A protein surface that mixes lysines, exposed strand backbone and glycine-bearing loops poses a threefold chemical problem. A binder must accommodate positive charge, satisfy the polar groups it buries, and fit closely against residues with little or no side chain. Such a surface occurs on the putative ATP-dependent RNA helicase TDRD12 of Bombyx mori, approached here by an antibody Fv.

The target sequence is: LSKPKICWSQNKNTVKLKILIAGIEDYKLKIEDRAVAFSANHCDVEYGFKLELYGVVDVNKSRHSNKGQYVLVTMTKLMCRNWLALT

The starting Fv is: VH: QVQLVQSGAEVKKPGASVKVSCKAFGYTFTGHYMHWVRQAPGQGLEWVGWINPNEGYTPYAQKFQGRVTMTRDTSISTAYMELSRLRSDDTAVYYCARWEMDYDFGAFDVWGQGTMVTVSS VL: DIQMTQSPSSVSASVGDRVTIACRASQDIKSYLNWYQQRPGKAPQLLIYASSSLQSGVPSRFSGSGSGTDFTLTINSLQPEDFATYYCQQQDYFPYTFGGGTKLEIK

The predicted pose of the binder on its target:
């Protein structure tokens, strides 16, 4: 499995993760309270990863969207404080 | 300072092809995706597709799939859009537009002046 | 695809007036909405991104508001150069779609 490039940012309430695969048509993304898992088959390459998150997120208020140039994962933190790292 | 300069107007017959160029000035060409948007006379804006100047997948709007090809030449900071099997309803001004990002918020911050493509029998 | 509906399709106003233009998305797009101005015969120009953030160089008489599905562009104290067509564009889910435009004309 190839691991796509990722980057992230945060504020007190939110973590935003960019999965840097452009032009993706289909992907699977699962957000758990302390993990996020991604998989996709794109241009004959299998991509995937699972991250164990630094903090806890509210799954019901977390979402993802295909932005064309990347997939954006927006996760709502359960506790409103800055994380020291993504994982 | 940042600007996009497009090739001149084209008149074509149905069934022909057209290739429009868009030359970038004032920024690192490979640092931004380039999109193409068209506007038929008196109509709104319609997205055609985009290209990553560093080569990669080039998604096109469904209605142009199979008829449009987007390419670029990084040595002259120029993007190209070619549309084949032209129909009269392809008559439009074709714009190139630079996609600028503030992390997750993106927009077309710089547009070319437009290239009128007229398709008439 | 996310459908963007602008209203009104056209509006007539006088210099000095306050004008409000609406844009509605077919689903929740959070704050991922842009506004563009297109003067007659010219390319569009970015006015507002992220629903309410003014692009550099845009006069403060322009403002944007809204989140979710309902968005507005407001122009306070119209100037002659503001007579143009205005487009919203969602940037939440690819492909990014435009509204149909609102033409602002001199009364």

Residues are numbered sequentially along each chain, and antibody positions are marked heavy or light. All structures and binding effects described here are computed predictions, not experimental measurements. Each candidate is built on and compared with the current lead, initially the starting Fv, and its replacements are kept only if it takes over that role.

The first candidate, light Q91N, is predicted to destabilize the complex greatly. In CDR-L3, light Q91 makes a backbone hydrogen bond with target K67. Asparagine keeps the amide on a chain one methylene shorter, but the model finds no reliable binding arrangement, so the contacts cannot explain the loss.

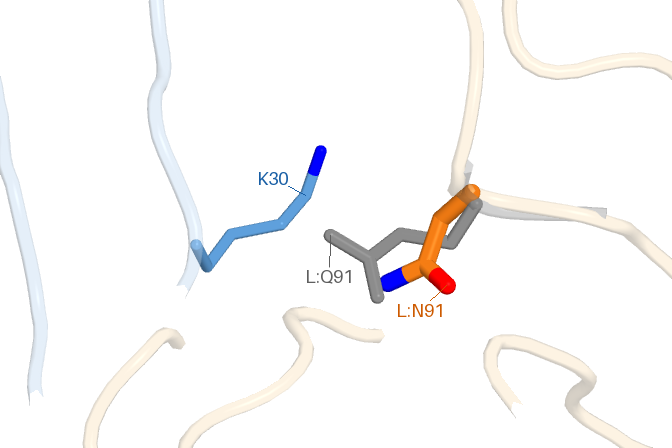
Light Q91N is shown near target K30, with the old binder overlaid on the new pose, the old side chain gray, the new one orange and the target residue blue. Only one of the repeated predictions is pictured each time, with dashes for its possible hydrogen bonds; the text counts only contacts that most of the models share.

Heavy M101Q+Y103D, in CDR-H3, is predicted to destabilize the complex. The glutamine stays against target Y70 and adds a hydrogen bond to it. Heavy Y103 lies across target C7, W8, S9, K16 and K18, hydrogen bonding to the strand backbone, whereas aspartate trades most of this for salt bridges with K16 and K18. Light D92 also loses its backbone hydrogen bond to target K67. Charge pairing probably fails to repay the lost aromatic packing, although the replacements are not tested separately.

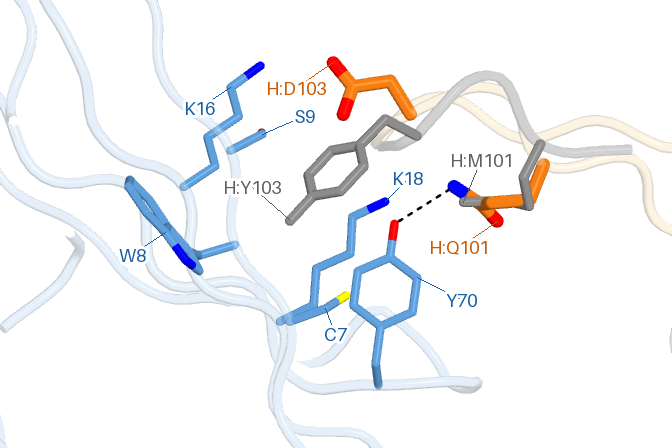
Heavy M101Q+Y103D is shown with target C7, W8, S9, K16, K18 and Y70.

A large destabilization is predicted for light F94M. This CDR-L3 phenylalanine rests on target K67 and G68 while its backbone bonds to that of target N66. With methionine, the Fv cannot be placed with confidence. A rigid ring may support the backbone pairing in a way that a flexible chain does not.

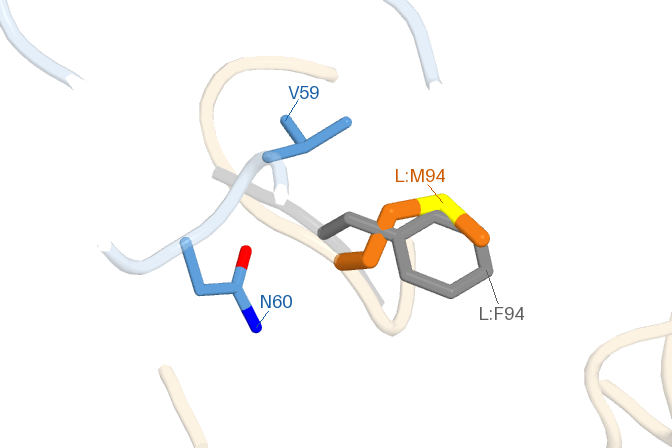
Light F94M appears near target V59 and N60, with the old binder superimposed on the new pose.

Combining heavy W99F + light D92N is predicted to destabilize the complex severely. Heavy W99, in CDR-H3, hydrogen bonds to target Q69, while light D92, in CDR-L3, makes backbone hydrogen bonds with target S65 and K67 and a salt bridge with K67. The replacements remove an indole NH and a negative charge, but no dependable structure emerges to show which matters.

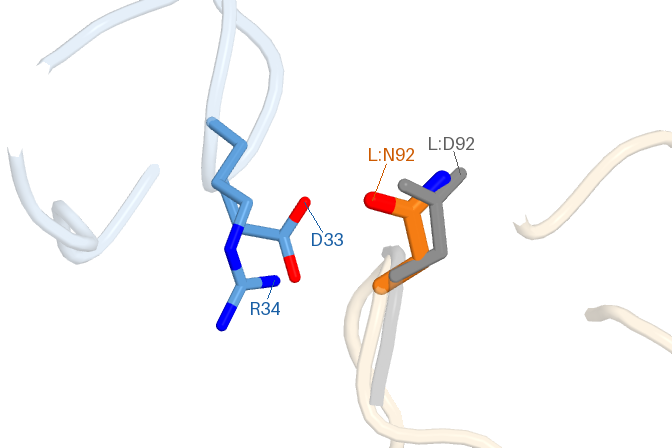
Light D92N is drawn with target D33 and R34, the old binder laid over the new pose.

For heavy H35L+M101Q, the prediction is a much less stable complex. Heavy H35, in CDR-H1, only grazes target Q69, and heavy M101 leans on target Y70. The new binding geometry is uncertain. Histidine may help support the neighboring loops, but this pair does not isolate its role.

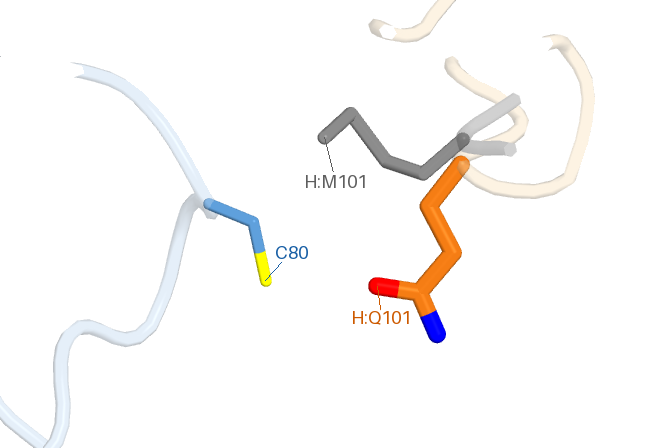
Heavy M101Q is shown near target C80, with the old binder aligned to the new pose.

Heavy Y33W+M101E is predicted to stabilize the complex and becomes the current lead. In CDR-H1, tryptophan covers target A22 and Q69 as tyrosine does, while the glutamate keeps the packing against target Y70 and adds a hydrogen bond. The gain comes although heavy W99 loses its hydrogen bond to target Q69, and light D92 its hydrogen bond and salt bridge to target K67. A broader ring and an acid near a lysine-rich surface are both plausible contributors.

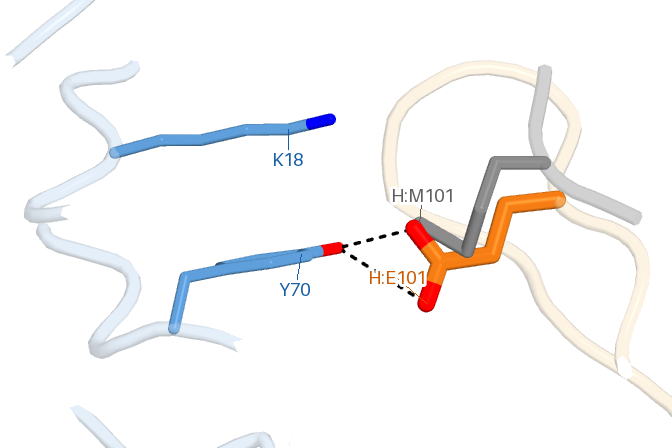
Heavy M101E is shown with target K18 and Y70.

The next candidate, heavy E101M+D104F, is predicted to destabilize the complex greatly, and its placement is unresolved. Restoring methionine removes the group that hydrogen bonds to target Y70. Heavy D104, also in CDR-H3, sits against target K16 and L72 and forms a salt bridge with K16, which phenylalanine cannot do. Losing either acid could be costly, as could the added bulk.

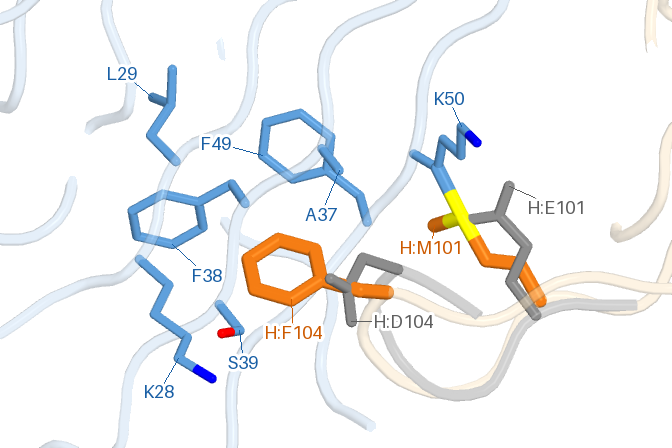
Heavy E101M+D104F appears with target K28, L29, A37, F38, S39, F49 and K50, the old binder overlaid on the new pose.

With light Y32H, predicted stability falls sharply. The CDR-L1 tyrosine lies against target K67, whereas histidine hardly reaches it and the Fv binds in a different orientation. The larger ring may better cover the hydrocarbon portion of the lysine.

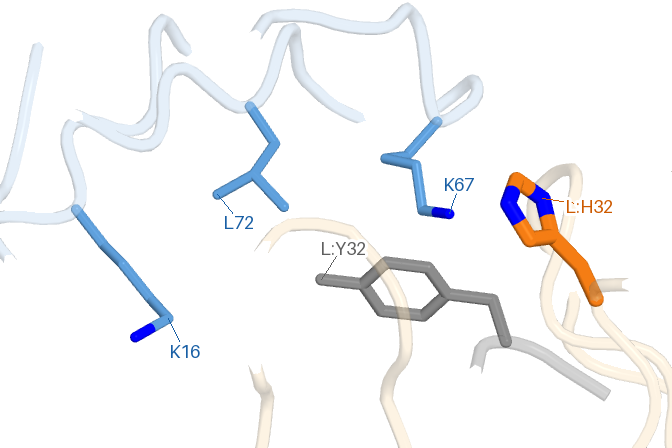
Light Y32H is shown with target K16, K67 and L72.

Heavy P59M is predicted to stabilize the complex slightly and joins the current lead. Proline at this CDR-H2 position makes no persistent contact with the target, but methionine reaches target G23. Glycine leaves its backbone accessible, and a long, flexible side chain probably helps by settling against it.

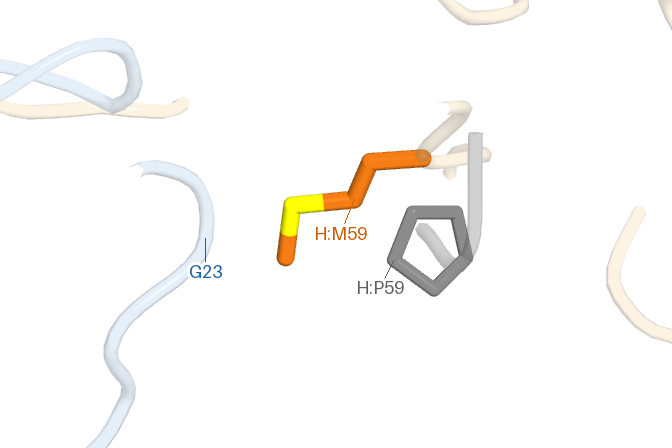
Heavy P59M is drawn beside target G23, with the old binder superimposed on the new pose.

A slight destabilization is predicted for light Q91D. Aspartate retains the backbone hydrogen bond to target K67 and adds a salt bridge, and heavy D104 gains a backbone hydrogen bond to the same lysine. However, light Y32 and F94 no longer pack against it, and heavy E101 loses its hydrogen bond to target Y70. Aspartate costs much less than the similarly sized asparagine does in the earlier lead, suggesting that charge partly compensates for shortening.

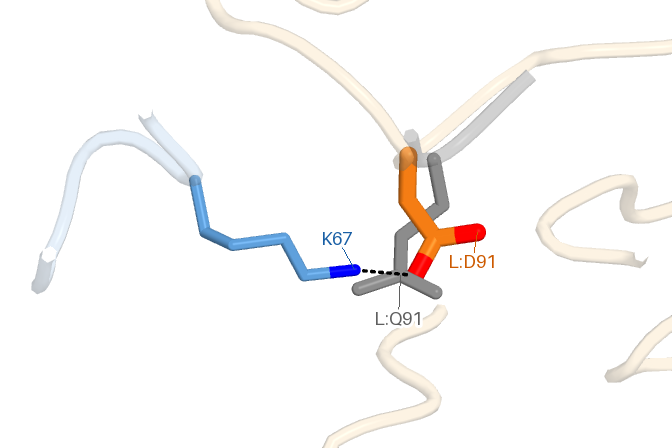
Light Q91D is shown with target K67.

Heavy Y103W gives a slight predicted stabilization and is carried into the current lead. Tyrosine here contacts target W8, S9 and K18, and tryptophan extends that coverage to C7 and K16. The backbone hydrogen bond with target K18 survives, while those with S9, K16 and Y70 go. Broader packing appears to narrowly outweigh the polar losses.

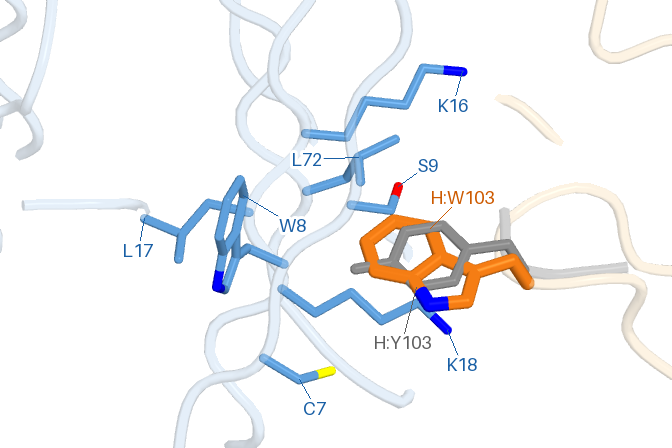
Heavy Y103W is shown among target C7, W8, S9, K16, L17, K18 and L72.

Light Y32D is predicted to destabilize the complex. A salt bridge to target K67 takes the place of ring packing. Contacts shift around heavy W50 and Y57, heavy W103 loses its backbone hydrogen bond to target K18, and heavy D104 its packing on target K16. The new ion pair seems insufficient to offset these changes.

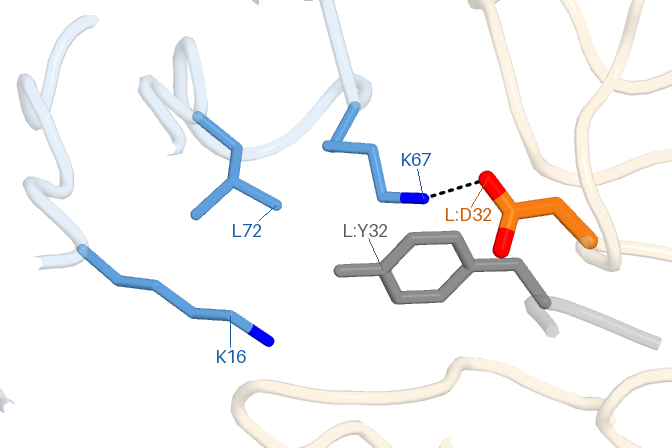
Light Y32D appears with target K16, K67 and L72.

The pair heavy W99T + light F94E is predicted to destabilize the complex greatly. In the current lead, heavy W99 only brushes target Q69, while light F94 still engages target N66, K67 and G68. No trustworthy arrangement is found without these rings, so their separate contributions remain unknown.

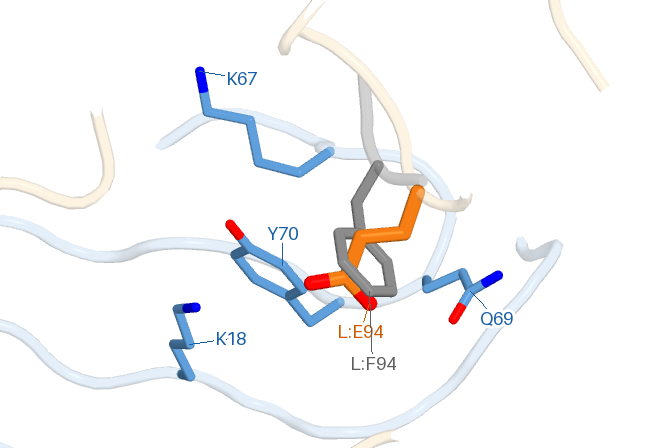
Light F94E is drawn with target K18, K67, Q69 and Y70, the old binder laid over the new pose.

For heavy H35S + light Y32L, a large destabilization is predicted. Serine gives up the marginal contact with target Q69, and leucine scarcely meets target K67. Heavy W33 and Y57 gain hydrogen bonds, but heavy W50 leaves target G68 and heavy E101 loses a salt bridge that it makes with target K18 in the current lead. Poorer coverage of target K67 may contribute, though the serine could share responsibility.

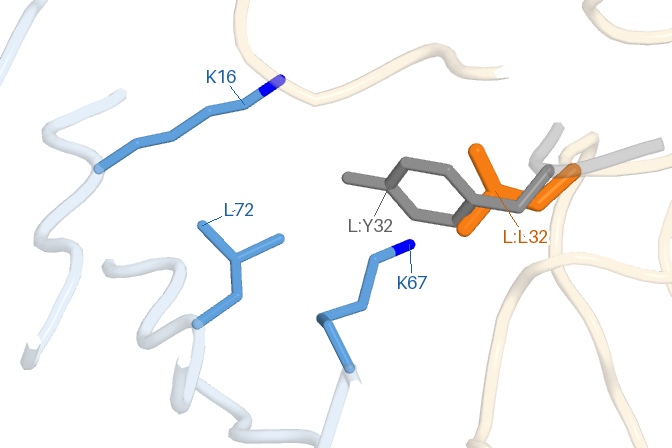
Light Y32L is shown with target K16, K67 and L72.

Light K30E+Y93W is predicted to destabilize the complex. In CDR-L1, light K30 sits near the like-charged target R63, whereas glutamate forms salt bridges with target R63 and K67 and a hydrogen bond to S65. Yet the Fv sits differently: light Y93, in CDR-L3, rests on target S65 and N66, but tryptophan lands on target C7, W8, S9, K16 and K18. Heavy W103 occupies that patch in the current lead, so the rearrangement may cost more than the improved charge pairing returns.

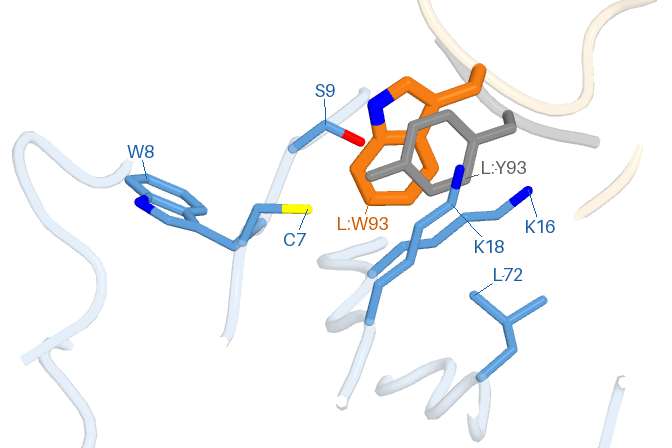
Light Y93W appears with target C7, W8, S9, K16, K18 and L72, the old binder overlaid on the new pose.

The best design of the series carries heavy Y33W+P59M+M101E+Y103W and an unchanged light chain. Its interface is modelled with confidence, and its complex is predicted to be far more stable than that of the starting Fv.

Its sequence is: VH: QVQLVQSGAEVKKPGASVKVSCKAFGYTFTGHWMHWVRQAPGQGLEWVGWINPNEGYTMYAQKFQGRVTMTRDTSISTAYMELSRLRSDDTAVYYCARWEEDWDFGAFDVWGQGTMVTVSS VL: DIQMTQSPSSVSASVGDRVTIACRASQDIKSYLNWYQQRPGKAPQLLIYASSSLQSGVPSRFSGSGSGTDFTLTINSLQPEDFATYYCQQQDYFPYTFGGGTKLEIK

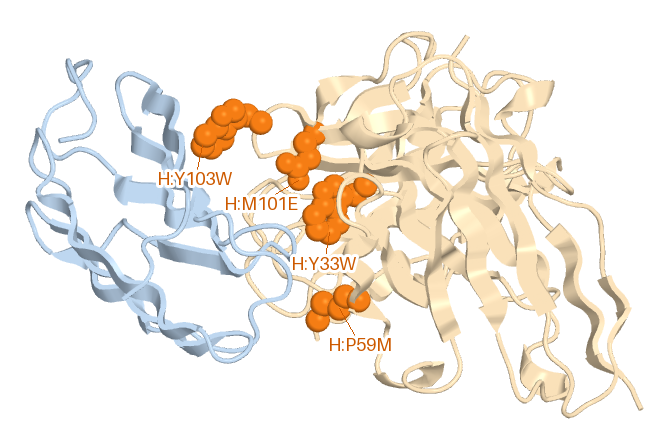
The whole final complex is shown with the target pale blue, the binder pale orange and the side chains that differ from the start as orange spheres.

On this target, the predictions favor broad aromatic contacts with acids alongside them. In the heavy chain, that means tryptophan at 103 across the target strands, flanked by E101 at target K18 and Y70 and by D104 at target K16. Heavy W33, W50 and Y57 cover the target loops around A22 and Q69, and heavy M59 extends the contact to target G23. Heavy W33 and E101 are supported only as a pair.

In the light chain, the favored arrangement surrounds target K67 with the rings of Y32, F94 and Y96 and with backbone hydrogen bonds involving Q91 and D92. The predictions argue against shortening light Q91 or exchanging contact rings for smaller or more flexible side chains, even when a salt bridge results. Paired replacements also counsel caution at heavy H35 and W99, despite their marginal contacts, and at light K30 and Y93, where the binding orientation can change.